# Side-chain swaps in a minibinder against a Flexivirga lipoyl-binding domain

## The starting interface

The starting design was a helical minibinder of 65 residues, modelled against a lipoyl-binding domain-containing protein from Flexivirga. Nothing was measured in the laboratory: every structure and every effect came from computational prediction.

Target sequence: MGRSLYAVPRALTAPHISGEVDPSTTGGITAPFGGVVTFGVAEGDRVQQGDVLATIEAMKLEAALTAPRSGRIRRLAVADLATVEGGDILLEIE

Starting binder sequence: SNPSELEELERLLEEMYDNLENMPVDQAEQIFDSLIRNAEDEDKRELIKEKKREFIRRRRERRSR

Backbone model:
Amino acid sequence: MGRSLYAVPRALTAPHISGEVDPSTTGGITAPFGGVVTFGVAEGDRVQQGDVLATIEAMKLEAALTAPRSGRIRRLAVADLATVEGGDILLEIE
Amino acid sequence: SNPSELEELERLLEEMYDNLENMPVDQAEQIFDSLIRNAEDEDKRELIKEKKREFIRRRRERRSR
Repeated sequence: MGRSLYAVPRALTAPHISGEVDPSTTGGITAPFGGVVTFGVAEGDRVQQGDVLATIEAMKLEAALTAPRSGRIRRLAVADLATVEGGDILLEIE
Repeated sequence: SNPSELEELERLLEEMYDNLENMPVDQAEQIFDSLIRNAEDEDKRELIKEKKREFIRRRRERRSR
């Protein structure tokens, strides 16, 4: 395998020292727009990149929210069928 | 779709841009692709595709300045 296995993954260039408390650092998934969220997973579930985690619906829009990487669902931050606003954190993957 | 519905959809998609700017581009693209798949109206689907291209182009231009 070879050339530029890019031997330097992005993770190696992210020198994170310390007690950052950032939802995106903890794998937070946020709402792209306001609407009603329905979860397809539960806390503790293992997921693979691309798995559908939730659907968010507004009157004219419906979007599936997929896992951006493999991991496990650490927390559902809102209740199933909750109404949320764009930018709200919906769940966290670890 | 009638012109008023397409205008409303365009406004909603533009509001979504701000939220998508806070995401990795791959995640933003997946959201657009889901909206495109779920569009039942050919006119709405084409508008979403146009907005996706516009979002990606603008994001690249902003970062390359």

Helix 1 of the binder lay against the target loop carrying Pro32 and Phe33. Binder Met16 touched both residues, Asn19 hydrogen-bonded to the backbone of target Pro32, and binder Leu9 met target Leu61. Helix 2 followed the target strand from Leu61 to Thr66, with binder Gln30, Ser34 and Asn38 forming hydrogen bonds to its backbone. Alongside them, binder Ile31 rested on target Pro32 and Leu65, and binder Leu35 on target Phe33, Leu61 and Ala63.

## The target's Met59 loop and adjoining strand

Swapping binder Glu8 to Gln, in helix 1, left predicted affinity about the same, and the starting design remained the reference, meaning the best design so far. Glu8 had made no steady contact, whereas Gln8 lay against target Met59, as did binder Leu12. These added contacts brought no evident benefit.

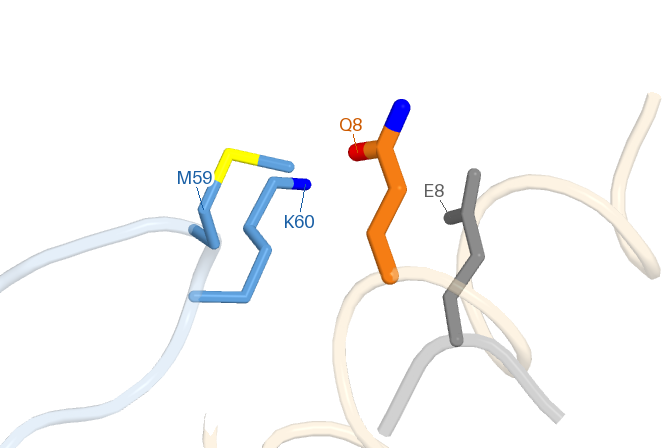
Binder Glu8 to Gln beside target Met59 and Lys60, with the old side chain in gray, the new one in orange and target residues in blue. Only one of the repeated predictions is pictured each time, with dashes for its possible hydrogen bonds; the discussion ignores those that don't recur across predictions.

With binder Asn38 changed to Thr in helix 2, the design ranked better and became the reference. Threonine kept the hydrogen bond to the backbone of target Glu62 and also packed against that residue. Binder Gln27 and Ser34 gained hydrogen bonds to the backbone of target Thr66 and Glu62, respectively, and target Leu61 exchanged its contact with binder Leu9 for one with Ile48. The compact, branched side chain may have seated helix 2 more snugly along the strand.

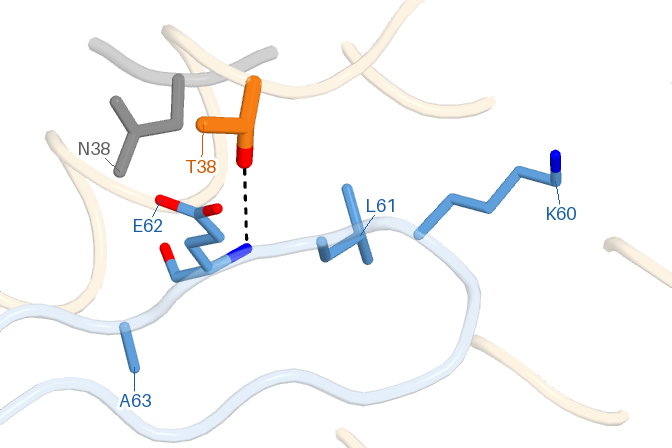
Binder Asn38 to Thr, with target Lys60, Leu61, Glu62 and Ala63.

The swap of binder Gln30 to Glu, also in helix 2, raised predicted affinity and was carried forward. Glutamine had both touched target Thr66 and hydrogen-bonded to it, while glutamate kept only the packing. The contacts did not explain the gain, although the new negative charge might have contributed.

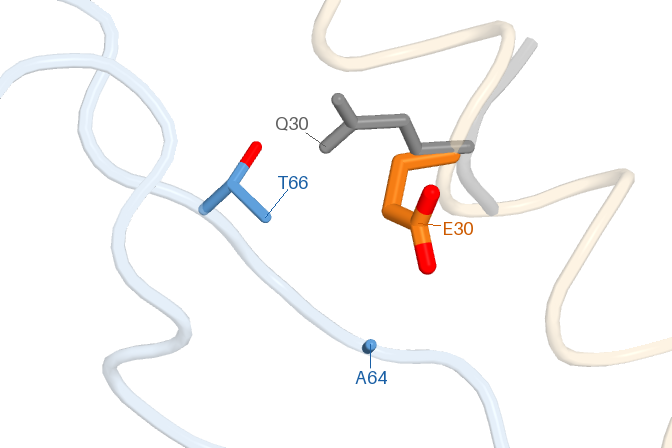
Binder Gln30 to Glu, with target Ala64 and Thr66.

A design combining binder Leu12 to Phe in helix 1 with Lys49 to Arg in helix 3 ranked better, and both swaps entered the reference. Leu12 had touched target Phe33 and Met59, and the larger ring reached Ala58 as well. Binder Leu20 came against target Pro32, while binder Ser34 lost its bond to target Glu62. Position 49 made no steady contact with either side chain, so fuller hydrophobic packing by Phe12 was the likelier cause, but neither swap was tested alone.

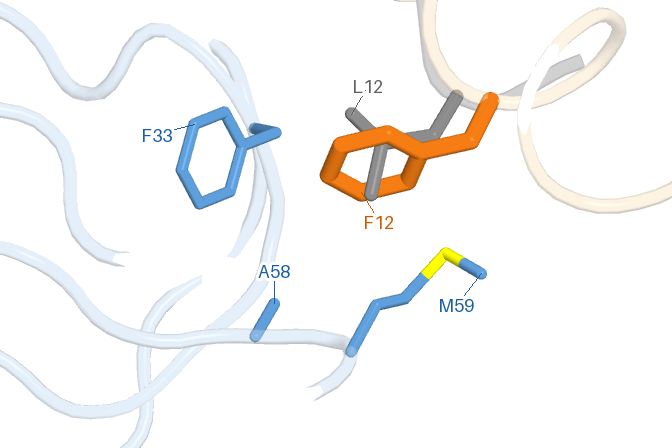
Binder Leu12 to Phe, with target Phe33, Ala58 and Met59.

## Along binder helix 1

Changing binder Ser4 to Ala was predicted to be harmless but no help, and it was not kept. Neither side chain, near the start of helix 1, engaged the target. Alanine generally favors a helix more than serine does, but no advantage showed here.

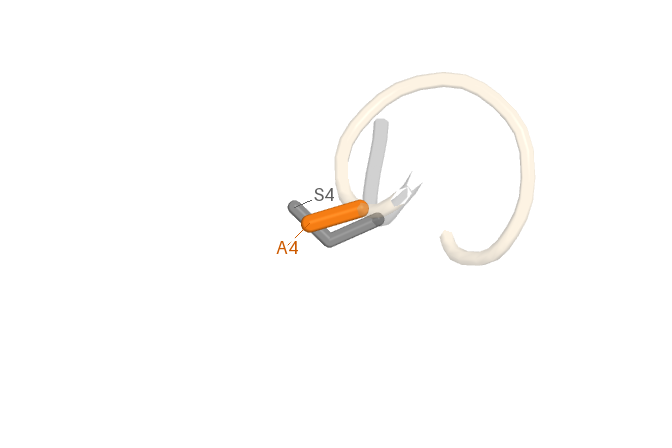
Binder Ser4 to Ala, with no target residue near enough to draw.

Binder Tyr17 to Glu ranked about level with the reference, which stayed in place. Position 17 had no lasting contact with the target before or after, which probably explained its tolerance of such different chemistry. Elsewhere, binder Ile31 gained a contact with target Ala63, and binder Leu20 lost its contact with target Pro32.

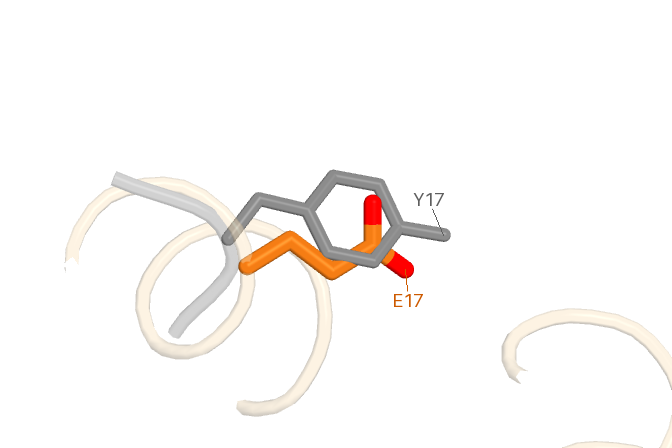
Binder Tyr17 to Glu, with no target residue within drawing range.

## The middle of binder helix 2

When binder Leu35 was swapped to Phe, predicted affinity fell, so leucine stayed. The ring retained leucine's contacts with target Phe33, Leu61 and Ala63 and added Glu62. However, binder Met16 and Leu20 came away from target Pro32, and binder Glu30 from target Thr66. The extra bulk appeared to shift the binder, adding local contact at the expense of the wider fit.

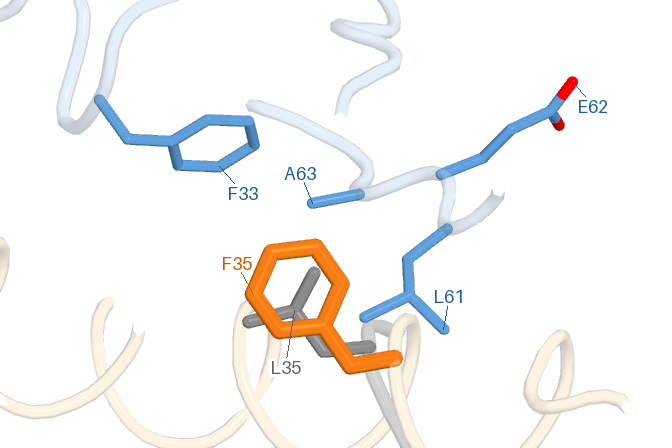
Binder Leu35 to Phe, with target Phe33, Leu61, Glu62 and Ala63.

The design carrying binder Ser34 to Gln ranked worse and was set aside. Like serine, glutamine lay against target Ala63 and Ala64 and hydrogen-bonded to the Ala64 backbone. The losses were elsewhere: binder Met16 left target Pro32, and binder Gln27 and Glu30 both lost their hold on target Thr66. A longer side chain may have made the same bond only by holding the helix farther from the strand.

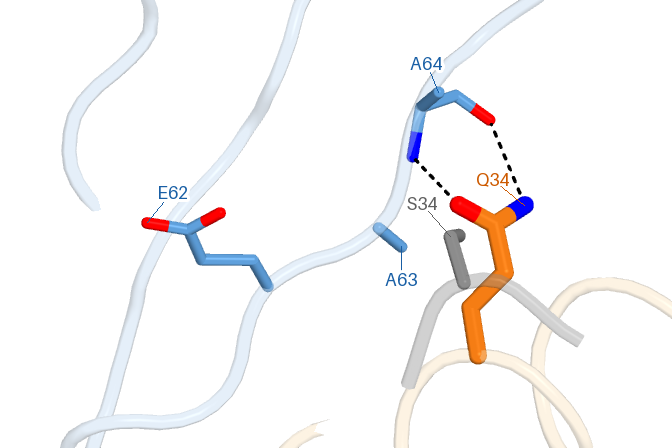
Binder Ser34 to Gln, with target Glu62, Ala63 and Ala64.

## Helix 1 around binder Phe12

Together, binder Glu8 to Lys and Leu9 to Asp were predicted to be harmful, and neither was kept. In the reference, Glu8 now rested on target Met59, and Leu9 grazed target Met59 and Leu61. Lys8 and Asp9 only brushed Met59, although binder Phe12 gained a contact with target Leu61. Either the charge reversal or the placement of aspartate, a poor helix former, near a hydrophobic patch could have been responsible.

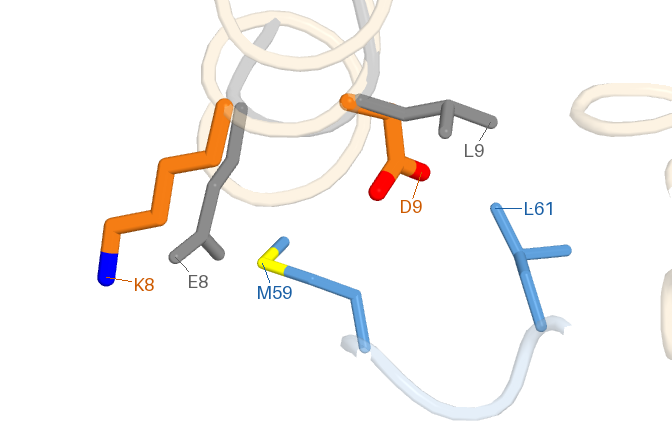
Binder Glu8 to Lys and Leu9 to Asp, with target Met59 and Leu61.

Pairing binder Glu14 to Ser with Glu15 to Arg made little difference to predicted affinity, and the reference stood. Neither position held a steady target contact in either design. The swaps made the binder's net charge considerably more positive, suggesting that charge at these sites mattered little.

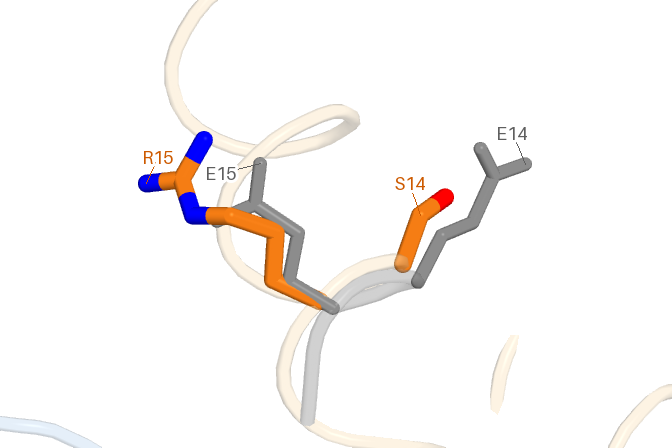
Binder Glu14 to Ser and Glu15 to Arg, with no target residue close enough to show.

## Binder helix 2 and the target strand

Swapping binder Ser34 to Ile caused a large fall in predicted affinity, and serine was retained. Serine had fitted against target Ala63 and Ala64, but the variant could not be placed on the target with confidence, so its contacts were unknown. Isoleucine is bulkier and has no hydroxyl to offer the backbone. Taken with the glutamine result, this suggested that the site needed both small size and hydrogen bonding.

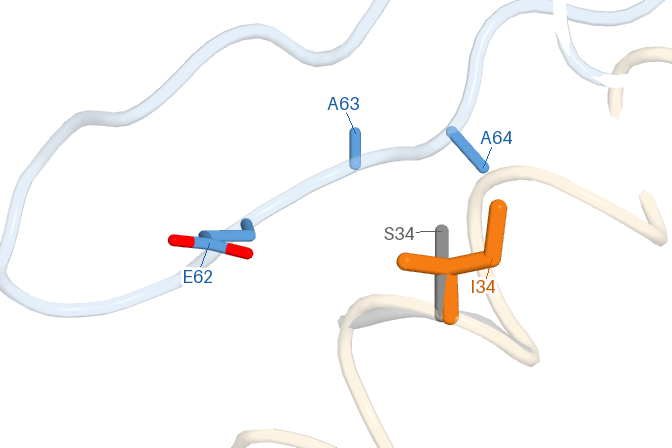
Binder Ser34 to Ile, laid onto the earlier design's pose, with target Glu62, Ala63 and Ala64.

Binder Asp26 to Pro ranked about the same and was not adopted. Aspartate had only skimmed target Gln49 and proline made no steady contact, while binder Ile31 picked up target Ala63. Proline is often tolerated in the first turn of a helix, which may have applied here at the start of helix 2.

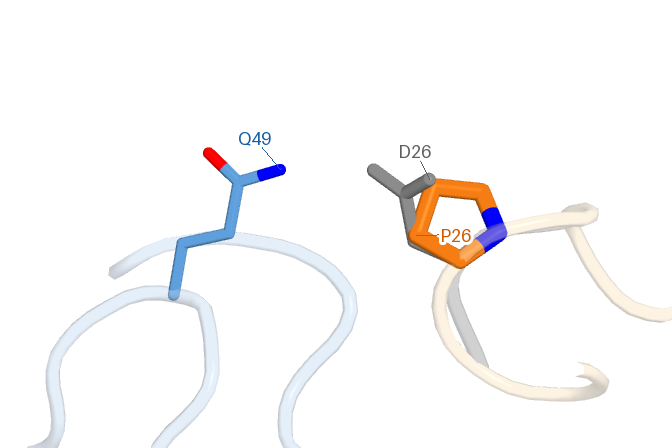
Binder Asp26 to Pro, with target Gln49.

With binder Gln27 to Met and Thr38 to Glu, the design ranked far worse and was dropped. The original residues had hydrogen-bonded to the target backbone toward opposite ends of the strand, at Thr66 and Glu62. No reliable pose emerged for the variant. Neither a methionine nor a charged glutamate side chain can donate a hydrogen bond, so both anchors may have been lost, but the share of each swap was unresolved.

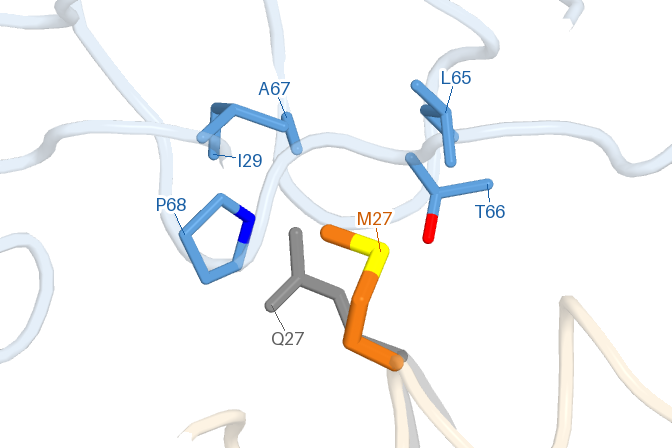
Binder Gln27 to Met, superposed on the earlier design's pose, with target Ile29, Leu65, Thr66, Ala67 and Pro68.

## The binder's loops and neighboring helices

The combination of binder Asn2 to Ser and Glu50 to Arg was predicted to be neutral, leaving the reference unchanged. Position 2 lay in the N-terminal loop and position 50 in helix 3, and neither was in steady contact with the target before or after.

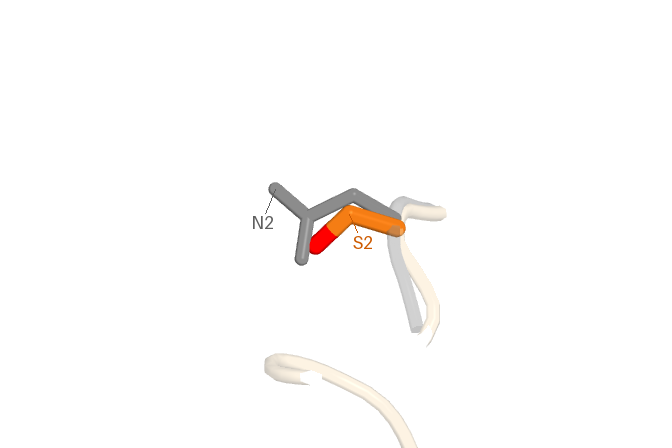
Binder Asn2 to Ser, with no target residue near enough to appear.

Changing binder Ala39 to Ile, in the loop after helix 2, lowered predicted affinity sharply, so alanine stayed. Alanine had scarcely reached target Leu61, whereas isoleucine packed against it. Binder Phe12 also gained Leu61, but both it and binder Glu8 lost target Met59. The larger side chain may have crowded this corner and displaced helix 1 from Met59, although the contact changes seemed modest for so large a fall.

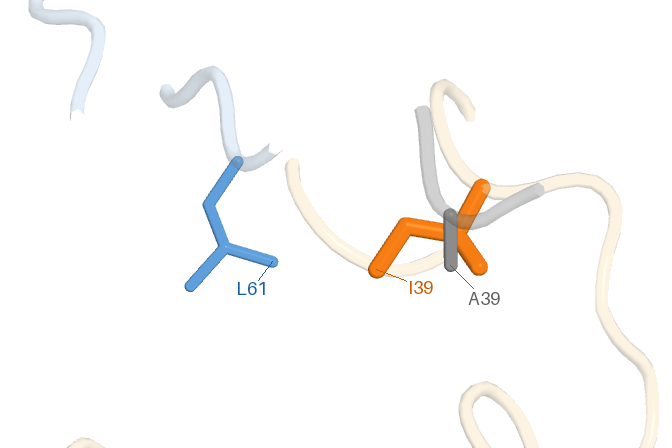
Binder Ala39 to Ile, with target Leu61.

Binder Met16 to Trp in helix 1, made with Gln27 to His in helix 2, was predicted to be very harmful and was not carried forward. Met16 had covered target Pro32 and Phe33, and Gln27 had bonded to the backbone of target Thr66. The variant's position on the target was too uncertain to assign contacts. Tryptophan might have been too large for the space that flexible methionine filled, or histidine unable to reproduce the bond, and the design did not separate these possibilities.

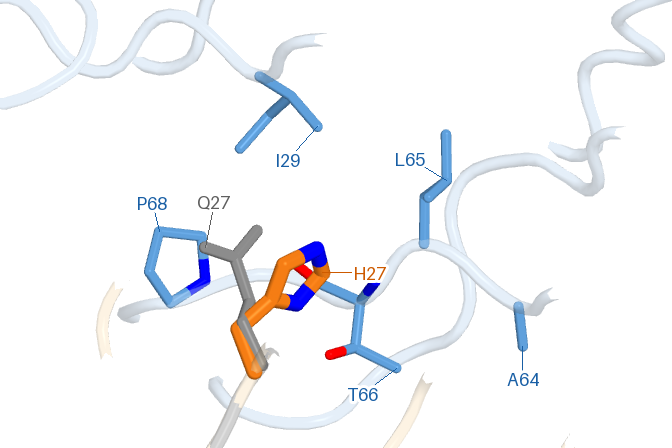
Binder Gln27 to His, overlaid on the earlier design's pose, with target Ile29, Ala64, Leu65, Thr66 and Pro68.

A design with binder Asn2 to Ser and Pro3 to Ala ranked on a par with the reference and did not replace it. These residues, where the N-terminal loop entered helix 1, formed no stable contact with the target in either form.

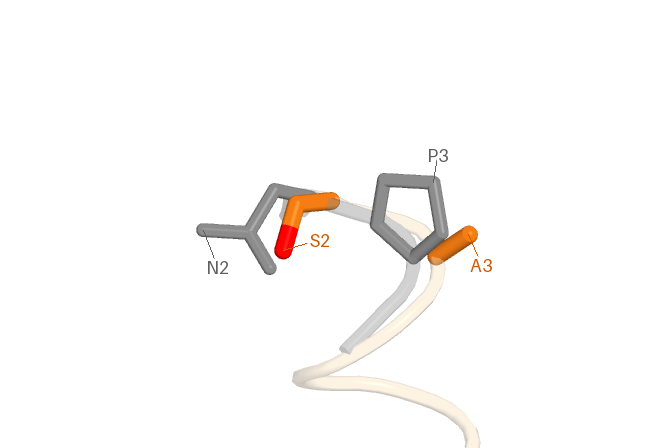
Binder Asn2 to Ser and Pro3 to Ala, with no target residue close enough to draw.

## The interface as a whole

The best design carried Leu12 to Phe, Gln30 to Glu, Asn38 to Thr and Lys49 to Arg. It ranked far better than the start, and its interface was predicted with confidence.

Final binder sequence: SNPSELEELERFLEEMYDNLENMPVDQAEEIFDSLIRTAEDEDKRELIREKKREFIRRRRERRSR

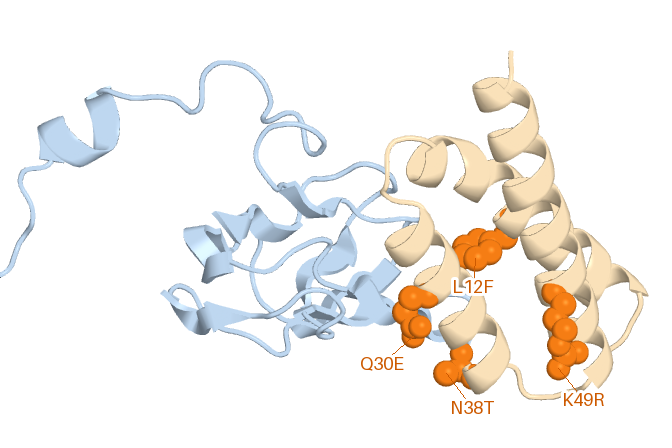
The whole final complex, with the target in pale blue, the binder in pale orange and side chains that differ from the start as orange spheres.

The predictions favored a binder that combined hydrophobic cover of target Pro32, Phe33, Met59 and Leu61 with hydrogen bonds to the target backbone. Binder Phe12, Met16, Leu20, Met23, Ile31 and Leu35 supplied the cover. An aromatic ring suited position 12, though it was tested only in a pair, while leucine was preferred to phenylalanine at 35. Binder Asn19, Gln27, Ser34 and Thr38 supplied the hydrogen bonds through neutral polar side chains. Among the residues tried, serine was favored at 34, threonine at 38 and glutamate at 30, beside target Thr66.

The predictions disfavored added bulk at binder positions 34, 35 and 39, even where it created new local contact. Paired swaps also argued, less specifically, against replacing Glu8 with Leu9 alongside it, or Gln27 together with either Met16 or Thr38. The swaps tried at positions 2, 3, 4, 14, 15, 17, 26 and 50 had little effect. Overall, the models favored close-fitting hydrophobic side chains over the target's loops and a helix held near its strand by polar ones.